Engineer: The target is cytidine deaminase from Bacillota: MDKWATLYKKAQKEYSPRDVTPFIYAHNVVSALEAEDGKIFTGFCIESCSGVCNLCAERVAALNMFVNSGQTQIKRIITFRDKAPTEKETSSMPCGACREFLMQLDIKNKHTEILVDYEKRKVTTLEQLIPNWWGLSR

The starting antibody Fv, numbered sequentially along each chain, is: VH: QITLKESGPTLVKPTQTLTLTCTVSGFYLPKVNINWIRQPPGKALEWLGVIDDKGKGYYNAAFMSRLTITKDNSKNQVVLTMNNMDPVDTATYYCARSRPSKYERRLDYWGQGTLVTVSS VL: DIQMTQSPSSLSASVGDRVTITCKASQDIYKFLAWYQQKPGKAPKLLIYDASIRRTGVPDRFSGSGYGTDFTFTISSLQPEDIATYFCQQYYEYPFTFGQGTKLEIK

Predicted complex (target, then binder):
Amino acid sequence: MDKWATLYKKAQKEYSPRDVTPFIYAHNVVSALEAEDGKIFTGFCIESCSGVCNLCAERVAALNMFVNSGQTQIKRIITFRDKAPTEKETSSMPCGACREFLMQLDIKNKHTEILVDYEKRKVTTLEQLIPNWWGLSR
Amino acid sequence: QITLKESGPTLVKPTQTLTLTCTVSGFYLPKVNINWIRQPPGKALEWLGVIDDKGKGYYNAAFMSRLTITKDNSKNQVVLTMNNMDPVDTATYYCARSRPSKYERRLDYWGQGTLVTVSS
Amino acid sequence: DIQMTQSPSSLSASVGDRVTITCKASQDIYKFLAWYQQKPGKAPKLLIYDASIRRTGVPDRFSGSGYGTDFTFTISSLQPEDIATYFCQQYYEYPFTFGQGTKLEIK
């Protein structure tokens, strides 16, 4: 099983959209990432009734990695709802907040591979999704 | 626990206005949609309309001229008003929740329903 | 409006049988198709959404498939408690519309 298939299966196990509390809806978007040492960390979306409290699946996975391993560098990440990413139908690209967080977490994450299409194994990089990032001049 | 419960009159005379209240608990009403569906005895389900998380109503064209859905977030209540009732409107009326995202509009929780009989 | 045509309208089967119900949409609804179970005197209960995703707590014998216009609901091994009417429903666009239902009985 290739690296993307492993990440897909790990993230898929987290998919279980449900109300966690009257204020929190979760597990409707899932993510799995491979850290620089090859360990895998998963995350799921946490939607709050207060938008400022929302956490995207990518950021949850990244925090899982940071808290539990001290690592900040991500080799590759997959994010999706109920089905694997496809280029045509559903964009699984991180939101702007997630792009910014991953860049600030480690500058080497500009090289992080982000899966665009599961069947085609098409990838992009974080730097392609956030060109001319303001922090590069620092 | 997520619950929805329909309440209101069980008998209405022809031409009268039906008012039904859906009382909800276990979730934050301002962040969801509440739908109304009815089922005539022995027949298929009919979607009547919805009030979305922003308070905007969308109605089935077949009922649009006599149907209004409103909500009061502070009371956890959604109200169906249906004018000019006719015996053919005899049905069990349900309220049901859906999430606002276009990807998640399935009717995930239903009330128990209330039978409304329209007769002289 | 999107019309949902469900077949058969009634079905009689034995415990342990494989039961299949079909639903056809009058236009492309992609994956936005749900299946509901309604037991006598009770409200509908969501079993399957997005055509194929089983809701948490729904037994594995229930499954769904399809995309676009043609959808299938299957009970792999019928149990006595599965006596109910089953409905498909599209939630691709308003007004939401339902199939006419399939009444399932044990013979």
């Amino acid at each position: 099983m290739d690296k993307w298939a492993t990440l897909y299966k790990k993230a898929q196990k987290e998919y279980s959209p449900r109300d966690v509390t009257p204020f929190i809806y979760a597990h409707n978007v899932v993510s799995a990432l491979e850290a620089e040492d090859g360990k895998i960390f998963t995350g799921f979306c946490i939607e709050s009734c207060s938008g400022v409290c929302n956490l995207c699946a990518e950021r949850v996975a990244a925090l899982n990695m940071f808290v539990n391993s001290g690592q900040t560098q991500i080799k590759r990440i997959i994010t999706f709802r109920d089905k694997a990413p496809t280029e045509k139908e559903t964009s699984s690209m991180p939101c702007g907040a997630c792009r910014e967080f991953l860049m600030q977490l480690d500058i080497k994450n500009k090289h992080t591979e982000i899966l665009v299409d599961y069947e085609k194994r098409k990838v992009t990089t974080l730097e392609q999704l956030i060109p001319n990032w303001w922090g590069l001049s620092r | 626990q997520i619950t929805l419960k329909e309440s209101g009159p069980t008998l209405v005379k022809p031409t009268q206005t039906l008012t039904l209240t859906c009382t909800v608990s276990g979730f934050y009403l301002p962040k969801v949609n509440i739908n109304w569906i009815r089922q005539p005895p022995g027949k298929a389900l009919e979607w009547l309309g919805v009030i979305d998380d922003k308070g905007k109503g969308y109605y089935n064209a077949a009922f649009m001229s006599r149907l209004t859905i409103t909500k009061d977030n502070s009371k956890n209540q959604v109200v169906l008003t249906m004018n000019n009732m006719d015996p053919v409107d005899t049905a069990t009326y349900y309220c049901a929740r859906s999430r606002p995202s276009k990807y998640e509009r399935r009717l995930d929780y239903w009330g128990q329903g209330t039978l409304v009989t329209v007769s002289s | 409006d999107i019309q949902m045509t469900q077949s058969p309208s009634s079905l009689s089967a034995s415990v342990g049988d494989r039961v299949t119900i079909t639903c056809k949409a009058s236009q492309d609804i992609y994956k936005f198709l749900a299946w509901y179970q309604q037991k006598p005197g009770k409200a509908p209960k969501l079993l399957i959404y997005d055509a194929s995703i089983r809701r948490t707590g729904v037994p594995d014998r229930f499954s769904g498939s399809g995309y676009g216009t043609d959808f299938t609901f299957t009970i792999s091994s019928l149990q006595p408690e599965d006596i109910a009417t089953y409905f498909c429903q599209q939630y691709y666009e308003y007004p939401f519309t339902f199939g006419q239902g399939t009444k399932l009985e044990i013979k």

Analyst: All structures and outcomes here are computed rather than measured, with each effect drawn from a comparison of predicted interfaces.

Engineer: With H: and L: marking the binder's heavy and light chains, the first mutant is H:Y28→I/H:R99→Y/H:S101→A. In the starting design, our reference, H:Y28 shares a backbone hydrogen bond with target P22 and rests against C49. H:R99 forms a salt bridge with target D19 and lies against Y25, while H:S101 grazes R81. Is predicted affinity left intact?

Analyst: No, it drops sharply, and the mutant has no reliable pose. Losing the charge pair with target D19 is a plausible cause, though the three effects can't be separated.

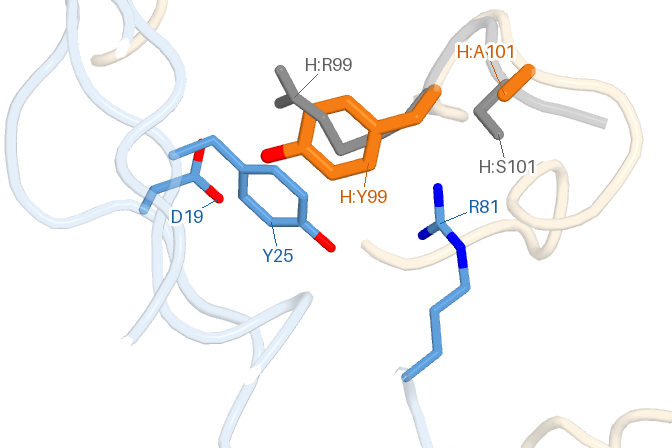
H:R99→Y and H:S101→A are overlaid on the reference pose near target D19, Y25 and R81, with old side chains gray, new ones orange and target residues blue. Dashes in these pictures mark polar contacts in a single prediction; a bond that most other predictions lack is treated as absent in the text.

Engineer: H:R106 hydrogen-bonds to target Y25, and L:I53 sits against target D82. Is H:R106→K/L:I53→V likely to hurt the interaction?

Analyst: Yes, it is predicted to hurt. Both changes preserve the general chemistry while shortening a side chain, but the binder's placement is too uncertain to show which matters.

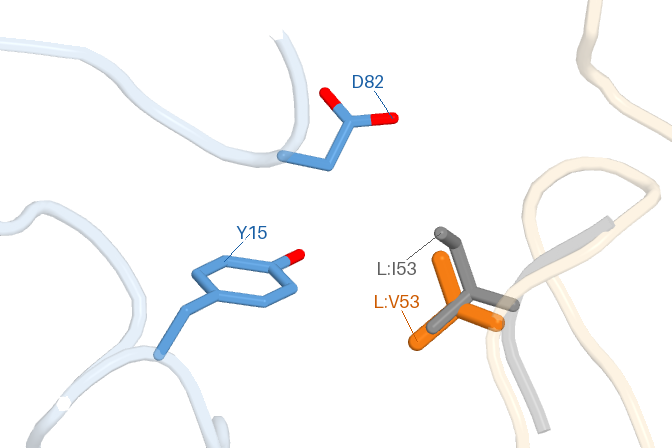
L:I53→V is shown with target Y15 and D82.

Engineer: H:G26 brushes target P22, while H:E104 in CDR-H3 lies against target Y25 and hydrogen-bonds to it. Can H:G26→N/H:E104→D be expected to out-bind the reference?

Analyst: No, it falls far short in the prediction, with no dependable pose. Aspartate may be too short to reach target Y25, or replacing glycine may strain the backbone.

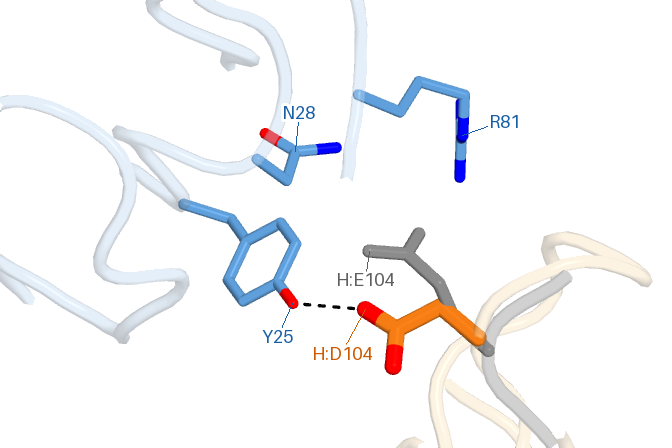
H:E104→D is shown with target Y25, N28 and R81.

Engineer: L:K31 in CDR-L1 makes a salt bridge to target D82, which L:I53 in CDR-L2 also touches. Tell me plainly whether L:K31→R/L:I53→T helps or harms predicted binding.

Analyst: It helps, and this mutant becomes the reference. L:R31 pairs with both target D82 and E89, and L:T53 hydrogen-bonds to D82. Arginine's broad charged group and threonine's hydroxyl probably suit this acidic patch, together outweighing the nearby positive charge of target K83 and the loss of H:R106's bond to target Y25.

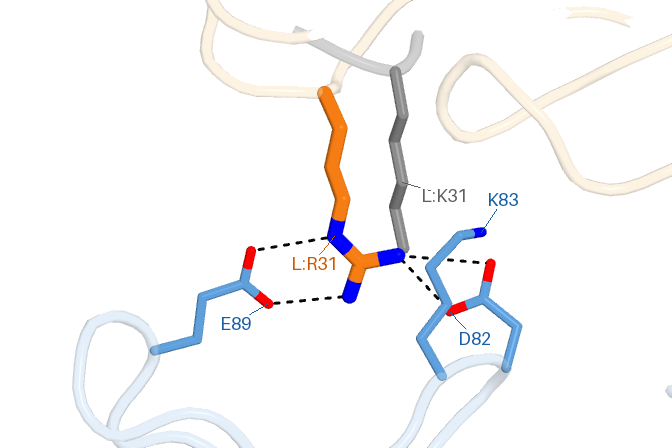
L:K31→R is shown with target D82, K83 and E89.

Engineer: H:Y103 leans on target R81, whereas H:D52 and L:E93 make no consistent target contact. Does H:D52→N/H:Y103→H/L:E93→G preserve affinity?

Analyst: Yes, predicted affinity is about the same, so the reference stays. H:H103 still lies against target R81, and H:R106 regains its bond to target Y25. One ring seems able to stand in for the other, and the other two positions remain out of steady contact.

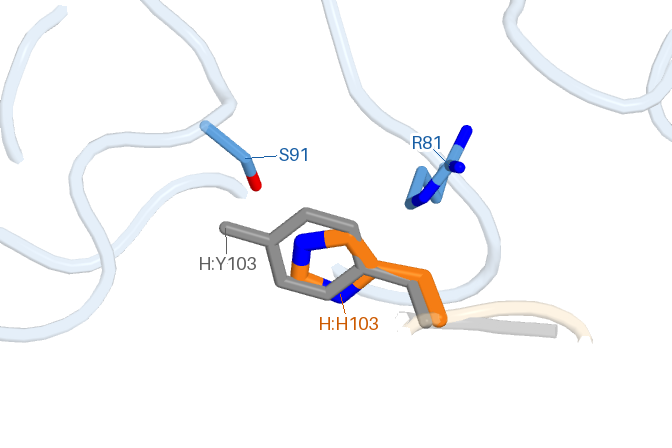
H:Y103→H is shown with target R81 and S91.

Engineer: H:E104 hydrogen-bonds to target Y25 but sits near the like charge of E47, and L:T53 bonds to target D82. Could you tell me whether H:E104→W/L:T53→F is likely to hurt?

Analyst: Yes, the predicted damage is large, and no convincing pose emerges. Both changes put bulky rings where smaller polar groups make hydrogen bonds, so crowding and lost bonds may each contribute.

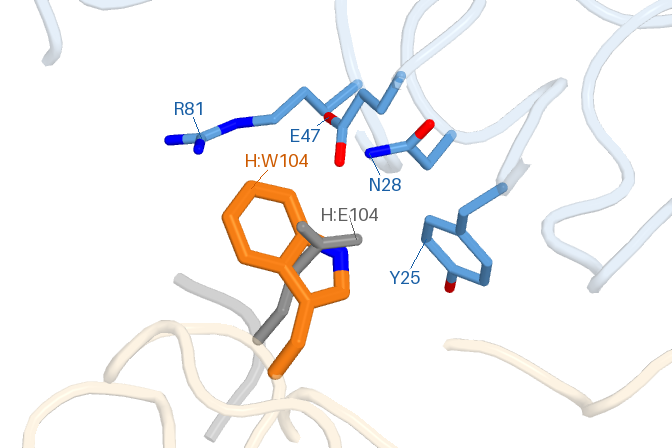
H:E104→W is shown with target Y25, N28, E47 and R81.

Engineer: H:R99 pairs with target D19, which H:Y109 only skims, and L:R31 bridges target D82 and E89. Can H:R99→F/H:Y109→K/L:R31→W beat the reference's predicted binding?

Analyst: No, it falls far below, and the binder can't be placed with confidence. The likely cost is trading two arginines for neutral rings that cannot form salt bridges with those acids.

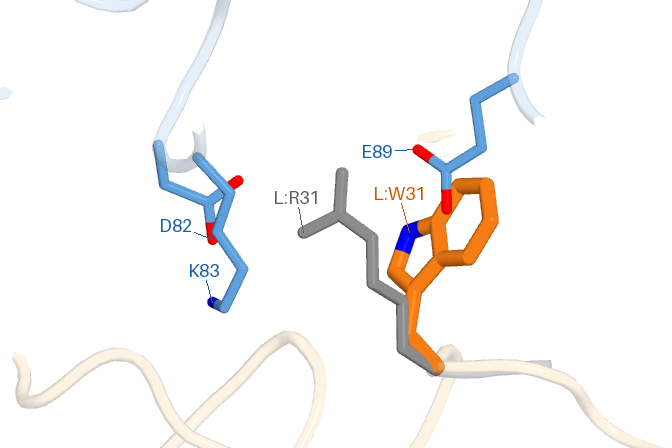
L:R31→W is overlaid on the reference pose near target D82, K83 and E89.

Engineer: Alongside L:R31's salt bridges, L:S52 hydrogen-bonds to target K83 and L:T56 lightly touches target S16. Does L:R31→Y/L:S52→W/L:T56→S help or harm?

Analyst: It harms predicted binding severely, leaving the pose unresolved. Large aromatics probably fit poorly against this charged patch, although no single change can be blamed.

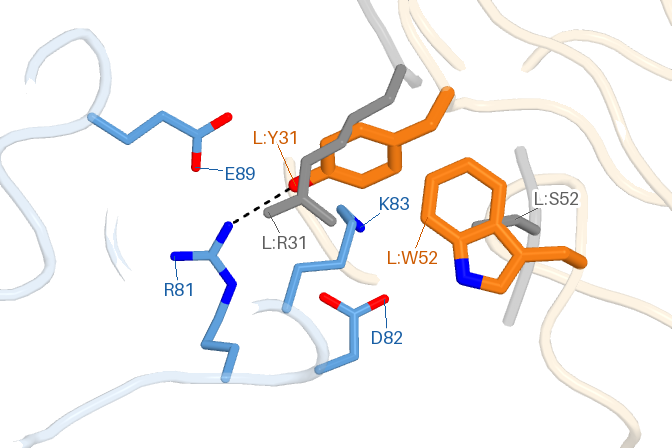
L:R31→Y and L:S52→W are shown with target R81, D82, K83 and E89.

Engineer: H:Y103 rests on target R81, L:R31 pairs with target D82 and E89, and L:T53 bonds to that same D82. Does affinity survive H:Y103→N/L:R31→N/L:T53→K intact?

Analyst: No, predicted affinity drops. H:N103 hydrogen-bonds to target D82, L:N31 bonds to target D82 and K83, and L:K53 only grazes target Y15 and D82. These neutral hydrogen bonds apparently don't repay the lost salt bridges, ring contact and threonine bond.

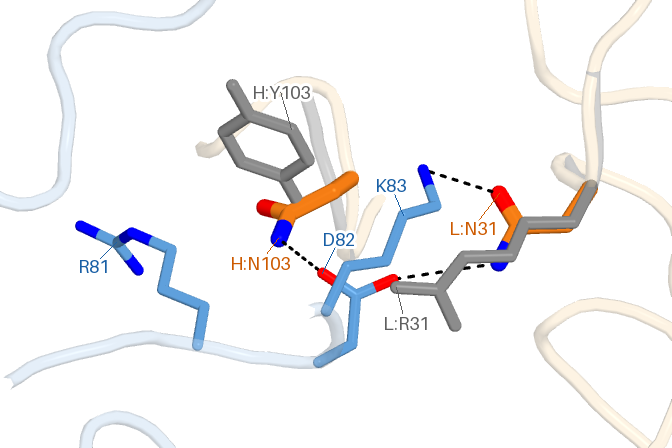
L:R31→N and H:Y103→N are shown near target R81, D82 and K83, with the reference overlaid on the mutant's pose.

Engineer: H:E104 bonds to target Y25 near E47, and H:Y109 just reaches target D19. Would H:E104→K/H:Y109→R be expected to hurt the interaction?

Analyst: Yes, it is predicted to hurt badly, with no trustworthy pose. Adding positive charge near target acids sounds attractive, but mutants carrying aspartate, tryptophan or lysine at H:104 all fare poorly. Glutamate's combination of reach and charge may matter, though each of them carries another change.

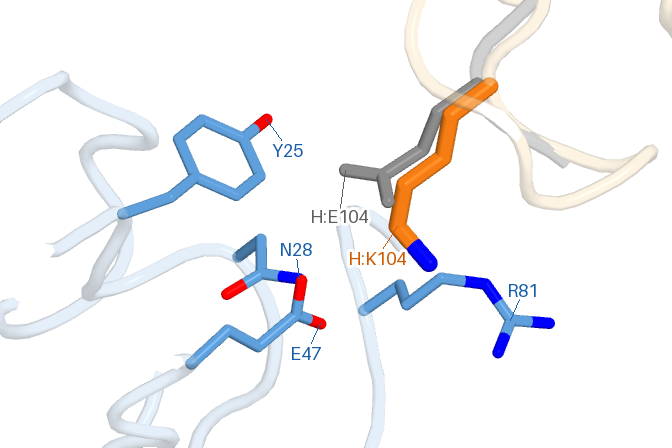
H:E104→K is overlaid on the reference pose near target Y25, N28, E47 and R81.

Engineer: H:K31 in CDR-H1 lies against target C49, and H:R99 engages target D19 and Y25. Can H:K31→V/H:R99→Y out-bind the reference in the prediction?

Analyst: No, it falls well short, without a credible pose. Replacing H:R99 with a ring again accompanies a large loss, which points to its salt bridge. The shorter valine may also lose touch with target C49.

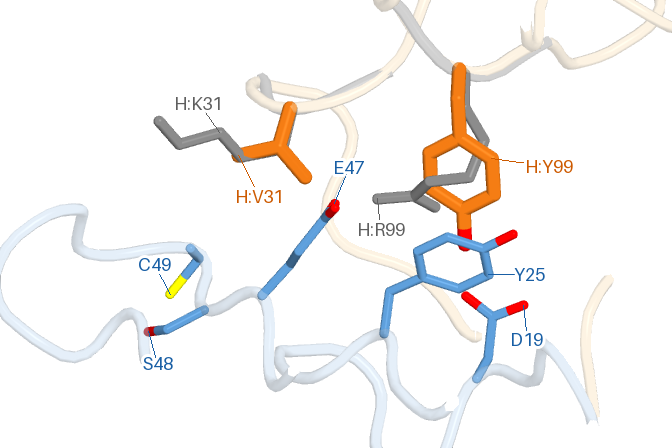
H:R99→Y and H:K31→V are overlaid on the reference pose near target D19, Y25, E47, S48 and C49.

Engineer: H:Y28 contacts target P22 and C49, while L:R31 holds target D82 and E89. Plainly, does H:Y28→I/L:R31→W help or harm?

Analyst: It harms modelled binding greatly, and the placement is uncertain. Tryptophan can't replace arginine's charge. A backbone bond like the one to target P22 needs no particular side chain, but branched isoleucine might shift the loop or cover C49 less well.

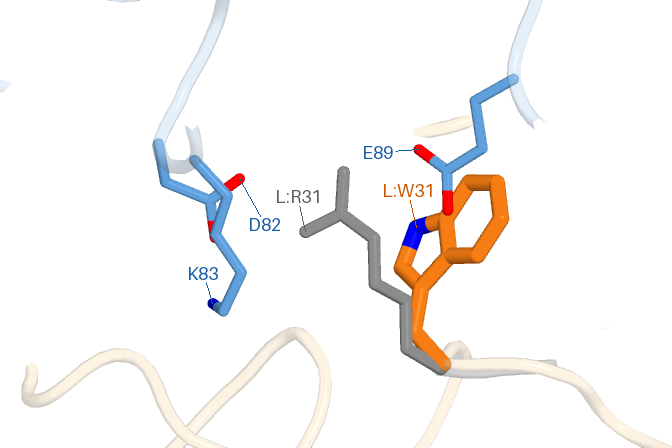
L:R31→W is overlaid on the reference pose beside target D82, K83 and E89.

Engineer: H:R97 and H:R99 both form salt bridges with target D19, and L:T56 brushes target S16. Does H:R97→H/H:R99→W/L:T56→V leave affinity intact?

Analyst: No, computed affinity falls steeply, with no reliable pose to inspect. Histidine is mostly neutral and tryptophan is uncharged, so target D19 presumably loses both positive partners while the negative H:D108 remains.

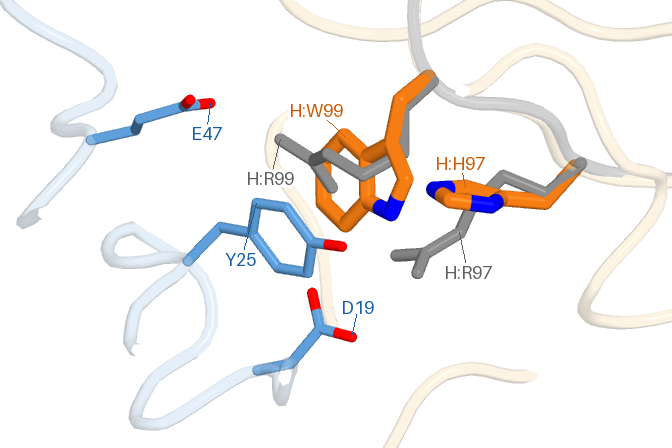
H:R99→W and H:R97→H are overlaid on the reference pose near target D19, Y25 and E47.

Engineer: H:S101 has no steady contact in the reference, framework residue L:Y49 skims target Y15 and P17, and L:D50 presses against the like-charged target D82. Is H:S101→D/L:Y49→F/L:D50→Y likely to hurt?

Analyst: No, it is predicted to help, and this becomes the reference. H:D101 forms a salt bridge with target R81, L:F49 keeps the same light contacts, and L:Y50 grazes target D82, E89 and T90. H:R106 recovers its bond to target Y25, and L:R31's charge no longer sits close to that of target K83. The gain plausibly comes from adding an attraction while relieving repulsion, though no change is isolated.

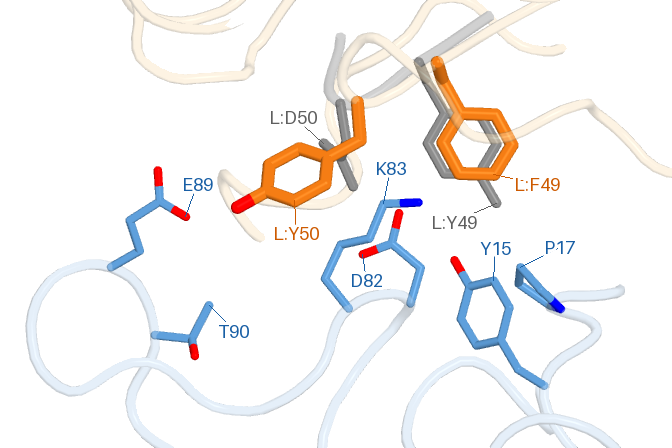
L:D50→Y and L:Y49→F are shown with target Y15, P17, D82, K83, E89 and T90.

Engineer: L:Y50 has only those glancing contacts, while L:T53 now rests against target Y15 and D82 and hydrogen-bonds to the latter. Can L:Y50→N/L:T53→V out-bind the reference?

Analyst: Yes, it is predicted to, and it becomes the reference in turn. L:N50 sits against target D82 and hydrogen-bonds to it, with L:V53 also touching that residue. L:R31 gains contact with target K83, while H:Y28 loses contact with target F23. Asparagine seems to take over the hydrogen bonding, which may make threonine's hydroxyl dispensable.

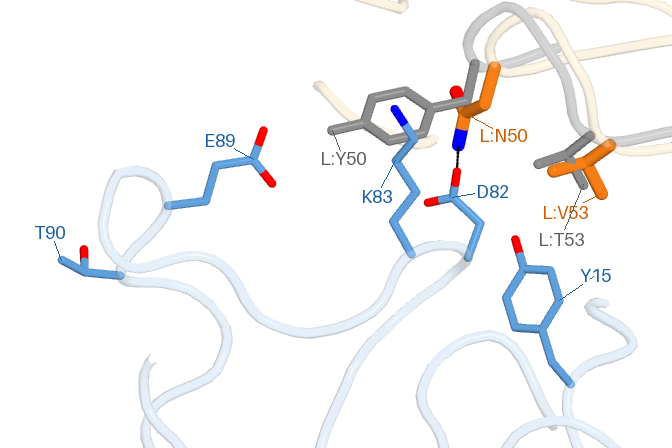
L:T53→V and L:Y50→N are shown with target Y15, D82, K83, E89 and T90.

Engineer: H:F27 lightly touches target D19 and P22, and H:Y103 lies against target R81. Tell me whether H:F27→W/H:Y103→H helps or harms.

Analyst: It harms predicted binding. H:W27 brushes only target P22, and H:H103 still rests on target R81, so the contacts don't really explain the loss. The same histidine appears in the earlier tie, which casts some suspicion on the larger tryptophan.

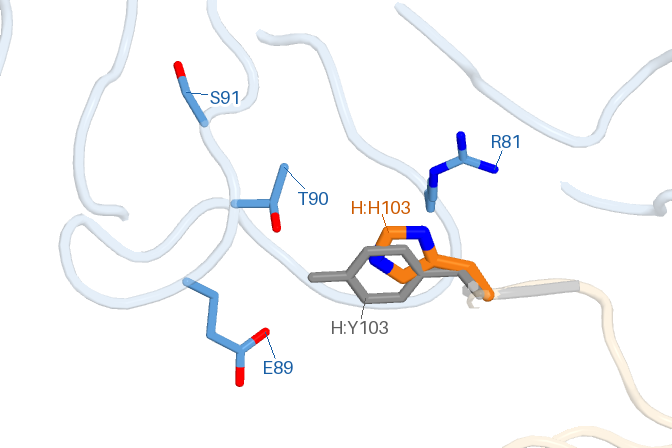
H:Y103→H is shown with target R81, E89, T90 and S91.

Engineer: H:R97 pairs with target D19, and H:Y103 leans on target R81. Does affinity hold up under H:R97→N/H:Y103→R?

Analyst: No, predicted affinity drops heavily, and no dependable pose remains. Asparagine gives up a salt bridge, and the new arginine may repel target R81. Either could account for it.

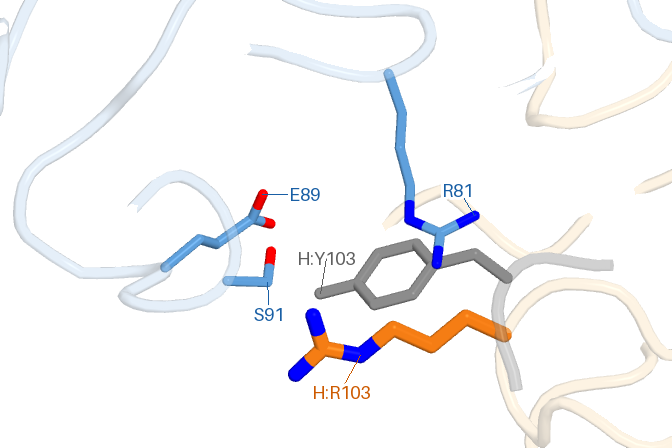
H:Y103→R is overlaid on the reference pose near target R81, E89 and S91.

Engineer: Which design comes out best overall?

Analyst: The one carrying H:S101→D/L:K31→R/L:Y49→F/L:D50→N/L:I53→V relative to the start. It ranks far above the starting design, and its interface is predicted with confidence. Its sequence is: VH: QITLKESGPTLVKPTQTLTLTCTVSGFYLPKVNINWIRQPPGKALEWLGVIDDKGKGYYNAAFMSRLTITKDNSKNQVVLTMNNMDPVDTATYYCARSRPDKYERRLDYWGQGTLVTVSS VL: DIQMTQSPSSLSASVGDRVTITCKASQDIYRFLAWYQQKPGKAPKLLIFNASVRRTGVPDRFSGSGYGTDFTFTISSLQPEDIATYFCQQYYEYPFTFGQGTKLEIK

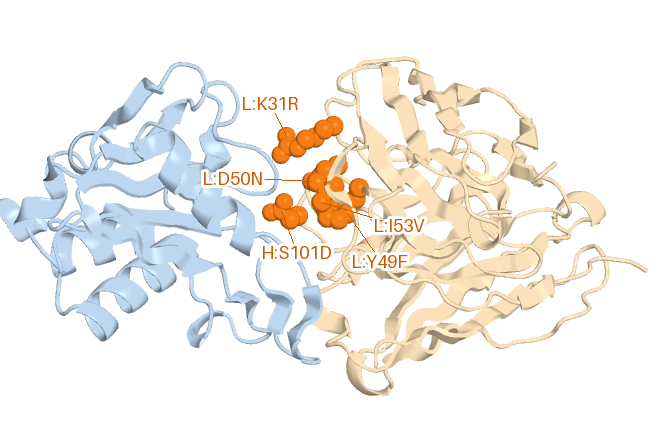
The whole final complex is shown with the target pale blue, the binder pale orange and the side chains that differ from the start as orange spheres.

Engineer: What does this target want from a binder?

Analyst: The predictions favor matched charges at three sites. Target D19 takes arginines at H:97 and H:99. Target R81 takes aspartate at H:101, a ring at H:103 and glutamate at H:104, which forms a salt bridge with it in the best design and joins H:R106 in hydrogen-bonding to target Y25. Target D82 and E89 take arginine at L:31, supported at D82 by a neutral hydrogen-bond donor at L:50 and compact valine or threonine at L:53. H:Y28 and H:K31 cover target C49, with the tyrosine's backbone bonded to target P22.

The predictions disfavor trading those arginines for aromatics or other neutral residues, replacing H:E104, and putting bulky rings at L:52 or L:53. They also lean against an acid at L:50 facing target D82, or an arginine at H:103 facing target R81. Because every mutant combines changes, these preferences are inferences, best supported where the pattern repeats: at H:99, H:104 and L:31.